# Side-chain replacements in a minibinder designed against ClpS

The target was the ATP-dependent Clp protease adapter protein ClpS from Gammaproteobacteria.

Target sequence: MSKLKDSLLVLNQGSDVDPSQPNQDDGLLLAPDKPALKRPSMYQVVMLNDDFTPMHFVVEVLVRFFAMNEEKATQVMLAVHTQGKAVCGIYSKDIAETKVAQVNEYSAECDHPLLCELQKQD

Starting minibinder, the first template: GPPPEVVAEVELYRDDNGNYVVIFIYLDGTRETIIISPEAEAYIMEIGEDIYIIIHIDPEYILDIHYDPVEGVFRWVLREKQPRGYPRRPQ

This is the structural model for those sequences.
Amino acid sequence: MSKLKDSLLVLNQGSDVDPSQPNQDDGLLLAPDKPALKRPSMYQVVMLNDDFTPMHFVVEVLVRFFAMNEEKATQVMLAVHTQGKAVCGIYSKDIAETKVAQVNEYSAECDHPLLCELQKQD
Amino acid sequence: GPPPEVVAEVELYRDDNGNYVVIFIYLDGTRETIIISPEAEAYIMEIGEDIYIIIHIDPEYILDIHYDPVEGVFRWVLREKQPRGYPRRPQ
Repeated sequence: MSKLKDSLLVLNQGSDVDPSQPNQDDGLLLAPDKPALKRPSMYQVVMLNDDFTPMHFVVEVLVRFFAMNEEKATQVMLAVHTQGKAVCGIYSKDIAETKVAQVNEYSAECDHPLLCELQKQD
Repeated sequence: GPPPEVVAEVELYRDDNGNYVVIFIYLDGTRETIIISPEAEAYIMEIGEDIYIIIHIDPEYILDIHYDPVEGVFRWVLREKQPRGYPRRPQ
């Protein structure tokens, strides 16, 4: 006897049917229409390399704002350096915007040109 | 940017004045030495069998060194620092 965590069932009721689409007639009559997909878009916070920001400051930012330990932050800093940019985290749009603002404002306060930007993941 | 140089070996140590001394040993045995002031910021990292050595030679240069374990050689370049950041939206 076992408990399967999620094995399957799907079901749903057409509770999220779009009422402005009365009819899609491509052979899916008992199918759900094509609901607008309700999954929130996710965003990557991407750190951009520059050769003027001290490497220890990049590590500090990754630890402080992205909850990395120093070993991971150093590896991400190296990826930023070698690849020109690296993903620091993936968040909902509001959180990703906050992370970008925090990093960019902190960097400017410390007189460093370090920047992050958003990239929509899909 | 200039293409990386390929060398057989790299030696890195601190001299008695605290300078970084980097010696590149080419496949033909020729040697080239770069001496870097003590206040340069340097990172040495191993990821798997790759070795990365990055030295910021302020104010304008970076020395990048990479050991390629597939080919068994080091590659290095001394290059000018480049800015990169740009705002996502204008002011």

All structures were computed rather than measured, as was every verdict on whether a replacement strengthened, weakened or maintained binding.

## E41Y + Q82K + R84Q

The mutant E41Y + Q82K + R84Q was predicted to impair binding and was not retained. In the template, Glu41 on strand 4 lay against target Pro54 and Met55 and hydrogen-bonded to the backbone of Met55 and His56, whereas Tyr41 made no lasting contact. In a binder loop, Lys82 preserved the main-chain hydrogen bonds to target Asp51, and Gln84 bonded to the backbone of target Pro113. The binder shifted, and its Met45 left target Thr74. Losing the Glu41 hydrogen bonds was a plausible cause, although the replacements were not separated.

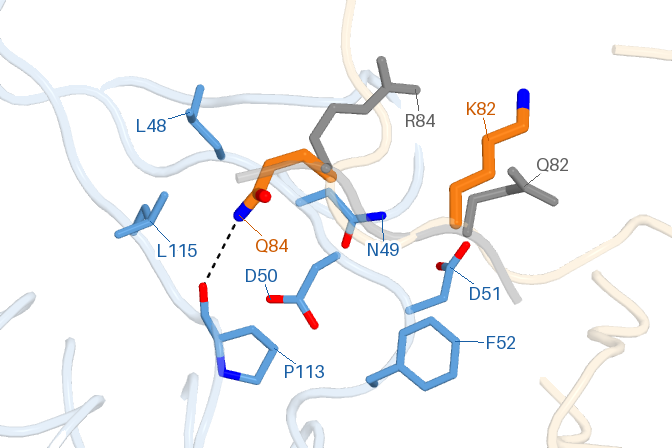
R84Q and Q82K near target Leu48, Asp51, Phe52 and Pro113, with old side chains in gray, new ones in orange and target residues in blue. Each close-up shows one of several predicted models, with close polar atoms joined by dashes; the text goes by what most predictions agree on, which may be fewer bonds.

## P59D

The loop replacement P59D gave a predicted loss, leaving the template unchanged. Both proline and aspartate only grazed target Phe52, although the binder's placement changed. The contacts did not explain the loss.

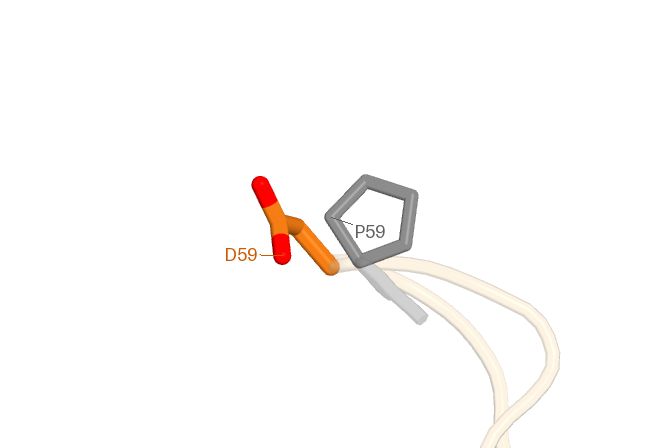
The P59D site, with no target residue near enough to be drawn.

## D64E

With D64E, on strand 6, predicted binding stayed about the same, and Asp64 was kept. The aspartate had both rested against and hydrogen-bonded to target His81. Glu64 retained only the hydrogen bond, while the binder moved and its Arg88 bonded to the backbone of that histidine. Either length of acidic side chain appeared able to serve here.

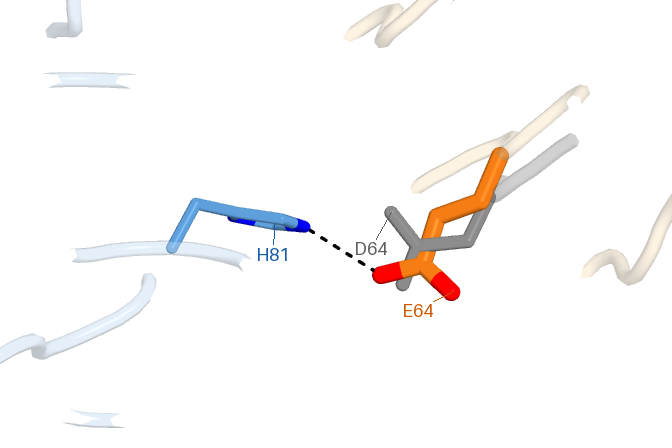
D64E beside target His81.

## I54K

The I54K mutant was expected to be a much weaker binder and was set aside. Ile54, on strand 5, had packed against target Met55 and His81, and with lysine no reliable complex could be modelled. A charged group was probably too costly to bury against the nonpolar methionine side chain.

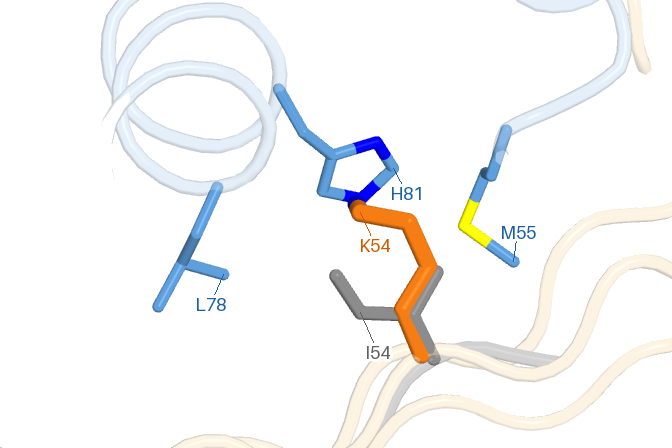
I54K overlaid on the template's pose, with target Met55, Leu78 and His81.

## K81I

A large predicted loss followed the loop replacement K81I, which was not kept. The binder's Lys81 had lain along target Asp51 and Phe52, but the mutant had no well-defined position on the target. Lysine offers a long, flexible hydrocarbon stem to an aromatic ring and a positive charge to a nearby acid, a combination that branched, neutral isoleucine presumably could not supply.

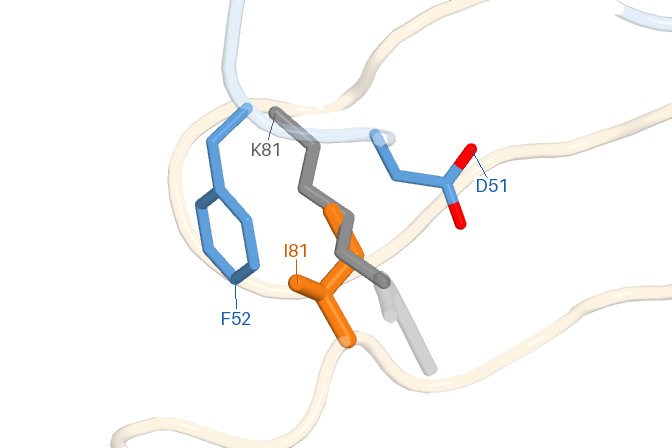
K81I placed on the template's pose, next to target Asp51 and Phe52.

## Y52D

Y52D, on strand 5, was predicted to impair binding severely and was discarded. Tyr52 had covered Leu78 and Thr82 on a target helix, and with aspartate the binding arrangement became uncertain. A short, strongly hydrated carboxylate was likely a poor neighbor for the leucine.

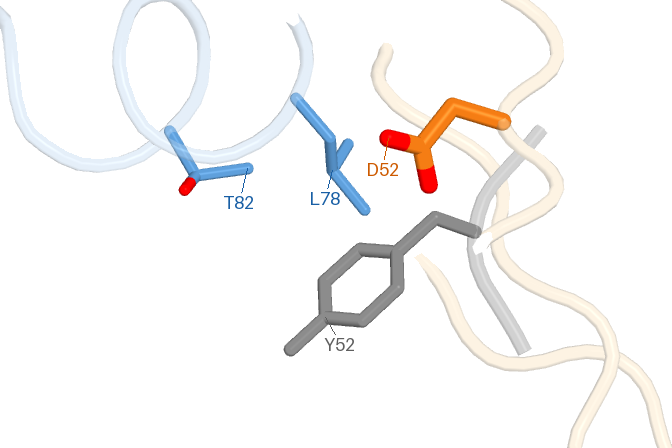
Y52D superimposed on the template's pose, facing target Leu78 and Thr82.

## E41T + I54V + I62Y

Combining E41T + I54V + I62Y produced a large predicted loss, so the template stood. On strands 4, 5 and 6, Glu41 had engaged target Pro54 through His56, Ile54 had met target Met55 and His81, and Ile62 had touched target Asp51 and His81. The mutant could not be placed with confidence. Two shortened side chains and an enlarged one may have spoiled the fit, but no single replacement could be blamed.

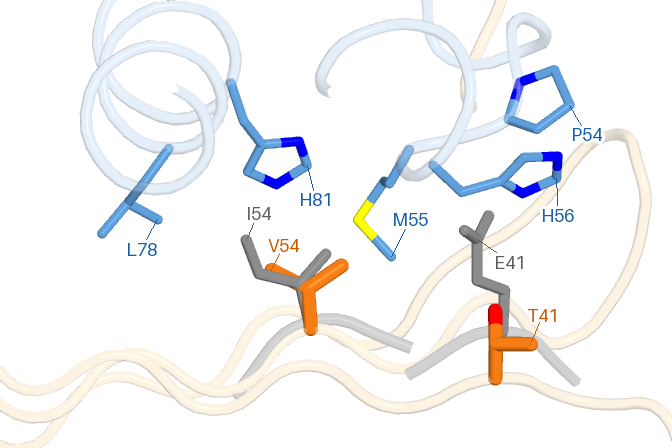
E41T and I54V laid onto the template's pose, with target Pro54, Met55, His56, Leu78 and His81.

## I62T

I62T was expected to make a far weaker binder and was not adopted. Ile62 had supported target Asp51 and His81 from strand 6, whereas the threonine mutant yielded no dependable complex. Threonine is branched like isoleucine but smaller and polar, suggesting that nonpolar bulk mattered here.

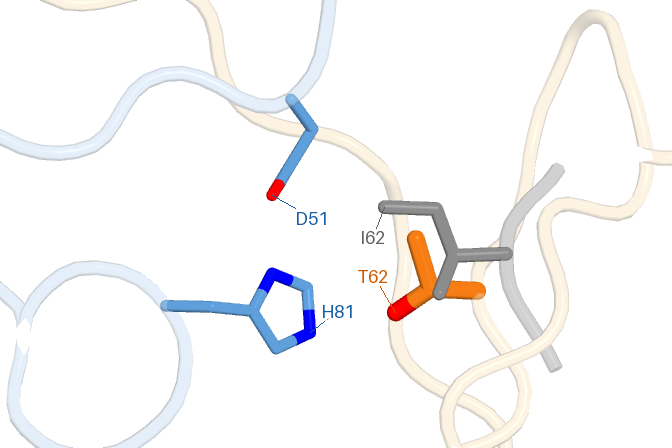
I62T near target Asp51 and His81.

## Y52L

Y52L was predicted to improve binding, and this mutant became the template. Where the strand 5 tyrosine had packed against target Leu78 and Thr82, leucine only brushed Thr82. The binder shifted, with Ile47 losing its packing against target Leu78 and Asp64 its packing against target His81. Leucine, unlike aspartate, kept the position hydrophobic, but the reduced contacts did not account for the gain.

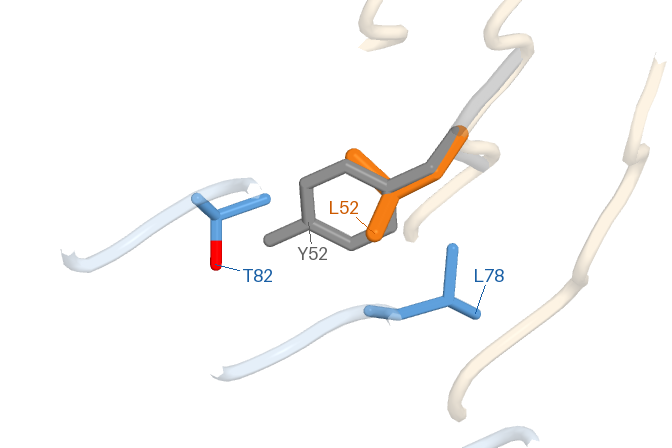
Y52L opposite target Leu78 and Thr82.

## M45I

On the Leu52 template, M45I brought a large predicted loss and was not retained. Met45, on strand 4, had reached target Thr74 and Leu78, while isoleucine met only Leu78. As the binder moved, Glu41 lost its packing with target Pro54, and Ile54 with target Leu78. New contacts from binder Lys81 to the target Asp51 backbone and from binder Arg88 to target His81 did not compensate. In this setting, the shorter, branched side chain may have seated the strands less favorably.

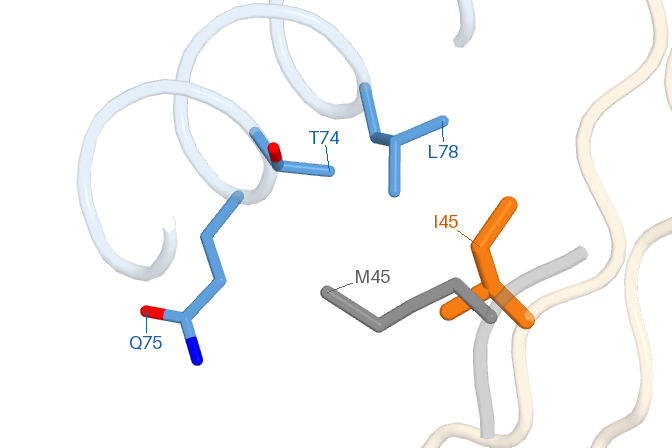
M45I alongside target Thr74, Gln75 and Leu78.

## K81A

The K81A mutant was expected to bind much more weakly, and the lysine stayed. Alanine removed most of the loop side chain that had rested on target Asp51 and Phe52, and no convincing complex emerged. Together with K81I, this suggested a need for lysine's reach, its charge or both.

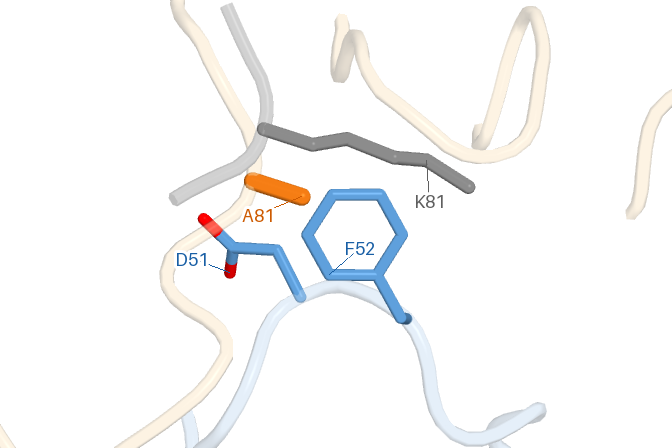
K81A overlaid on the template's pose, beside target Asp51 and Phe52.

## Y43L

The strand 4 replacement Y43L gave a predicted gain and joined Y52L in the template. Tyr43 had contacted target Met55, Thr74 and Met77, whereas Leu43 contacted Met55 and Leu78. The binder repositioned, its Lys81 gaining a hydrogen bond to the target Asp51 backbone and its Ile54 leaving target Leu78. A smaller aliphatic side chain may have fitted the hydrophobic surface around Met55 more easily than a rigid ring with a polar tip.

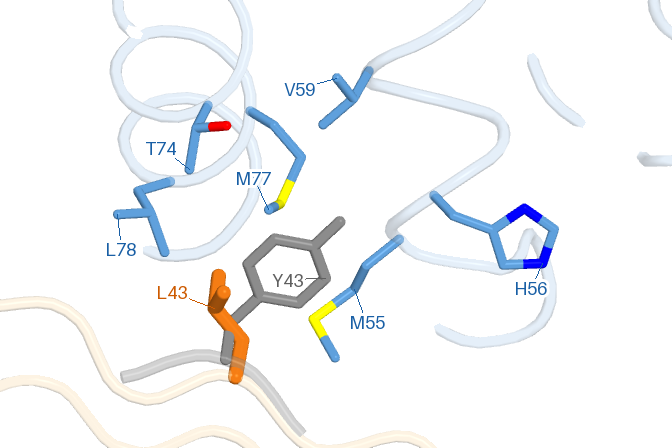
Y43L among target Met55, Thr74, Met77 and Leu78.

## I54V

I54V left predicted binding essentially unchanged, so the template kept Ile54. Valine maintained the strand 5 packing against target Met55 and His81, and binder Met45 added a contact with target Gln75. The position apparently tolerated a slightly smaller hydrophobic residue, in contrast to lysine. This also pointed toward E41T or I62Y in the loss seen with E41T + I54V + I62Y, although the templates differed.

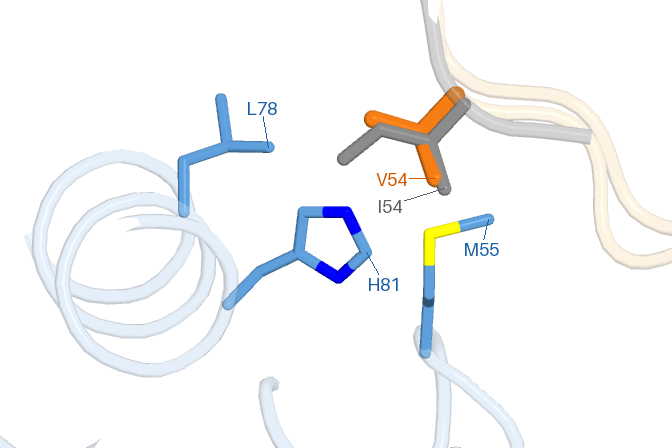
I54V with target Met55, Leu78 and His81.

## D64S

D64S was predicted to impair binding greatly and was dropped. Asp64 had hydrogen-bonded to target His81 from strand 6, and the serine mutant could not be reliably positioned. Because glutamate had been tolerated, serine probably lacked the reach or the negative charge suited to this histidine.

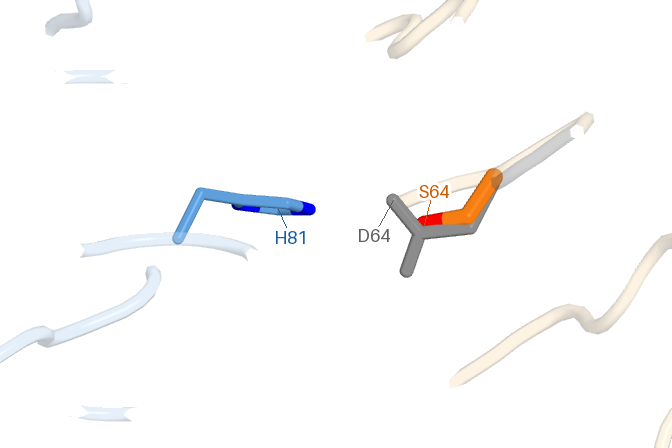
D64S placed on the template's pose, near target His81.

## M45K + R84Q + Q91L

For M45K + R84Q + Q91L the result was a large predicted loss, and none of the three was carried forward. Met45 on strand 4 had packed against target Thr74 and Leu78. Of the binder's loop residues, Arg84 had leaned on target Leu48, while Gln91 had no persistent partner. No trustworthy complex was obtained. A charge placed beside Leu78 was a reasonable suspect, but its effect was not isolated.

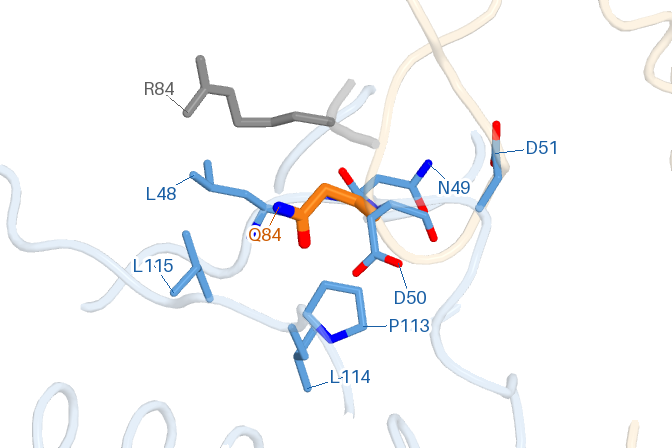
R84Q superimposed on the template's pose, near target Leu48 to Asp51 and Pro113 to Leu115.

## E41G

E41G was expected to yield a much weaker binder and was rejected. Glycine removed the side chain that had packed against target Pro54 and Met55 and bonded to the backbone of Met55 and His56, and the binding mode became unresolved. Backbone amides at the start of a helix are good partners for a carboxylate, so Glu41 probably acted as a cap. Glycine may also have loosened strand 4.

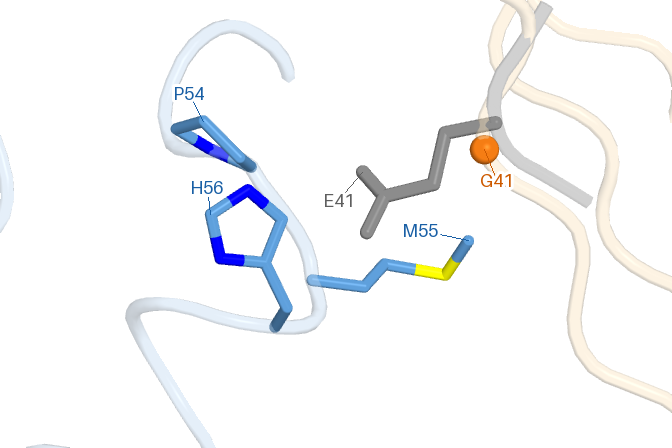
E41G beside target Pro54, Met55 and His56.

## A42H

A predicted loss accompanied A42H on strand 4, and alanine was retained. Neither side chain made more than glancing contact with target Met55. Elsewhere, binder Leu52 gained packing against target Leu78, while binder Ile62 lost it against target Asp51. The effect may have been indirect, since the contacts at position 42 offered no explanation.

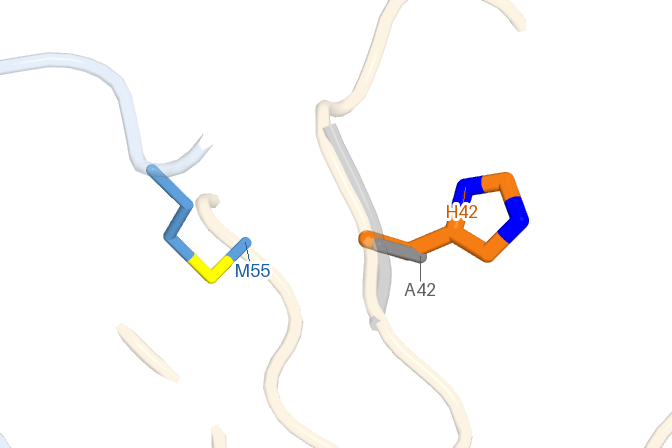
A42H near target Met55.

## M45I + L52Y + P59D

The mutant M45I + L52Y + P59D was expected to be a stronger binder and became the template. On strand 4, Ile45 reached both target Thr74 and Leu78, as methionine had. The restored Tyr52 on strand 5 packed against target Leu78 and Thr82, which leucine had only skimmed. Loop residue Asp59 remained marginal to target Phe52, and binder Leu43 lost contact with target Leu78.

M45I and P59D had each given predicted losses alone, and L52Y reversed an earlier gain. All those comparisons had been made with Tyr43 present, so Leu43 may have changed what fitted nearby, or the three replacements may have depended on one another. None could be credited individually.

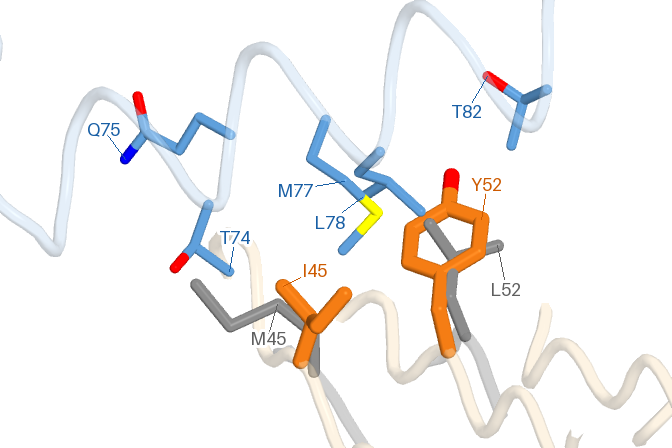
M45I and L52Y facing target Thr74, Gln75, Met77, Leu78 and Thr82.

## Y43L + M45I + P59D relative to the start

The last mutant was the best design overall and was predicted to bind far more strongly than the starting minibinder, from which it differed by Y43L + M45I + P59D.

Final sequence: GPPPEVVAEVELYRDDNGNYVVIFIYLDGTRETIIISPEAEALIIEIGEDIYIIIHIDDEYILDIHYDPVEGVFRWVLREKQPRGYPRRPQ

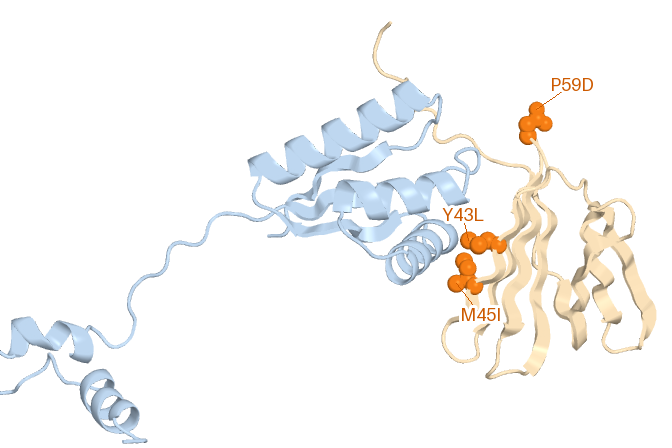
The whole final complex, with the target in pale blue, the binder in pale orange and side chains that differ from the start as orange spheres.

The predictions favored a largely hydrophobic binder face over target Met55, Thr74, Leu78, His81 and Thr82. This meant leucine at binder position 43, isoleucine or valine at 54 and isoleucine at 62, with methionine or isoleucine at 45 and leucine or tyrosine at 52 depending on the surrounding sequence. Binder Ile47 and His56 added packing but were never varied.

Around that face, the predictions favored glutamate at 41 for the backbone of target Met55 and His56, an acidic residue at 64 for target His81, and lysine at 81 for target Asp51 and Phe52. Asp51 also formed a salt bridge with binder Arg79 and hydrogen bonds with the main chain of binder Gln82, while binder Arg84 and Tyr86 covered target Leu48.

The predictions argued against putting charge into the hydrophobic face, as in Y52D and I54K, against threonine at 62 or histidine at 42, and against stripping the charged groups from 41, 64 or 81. They also favored judging neighboring positions together, since a replacement that gave a loss alone could be part of a gain in another setting.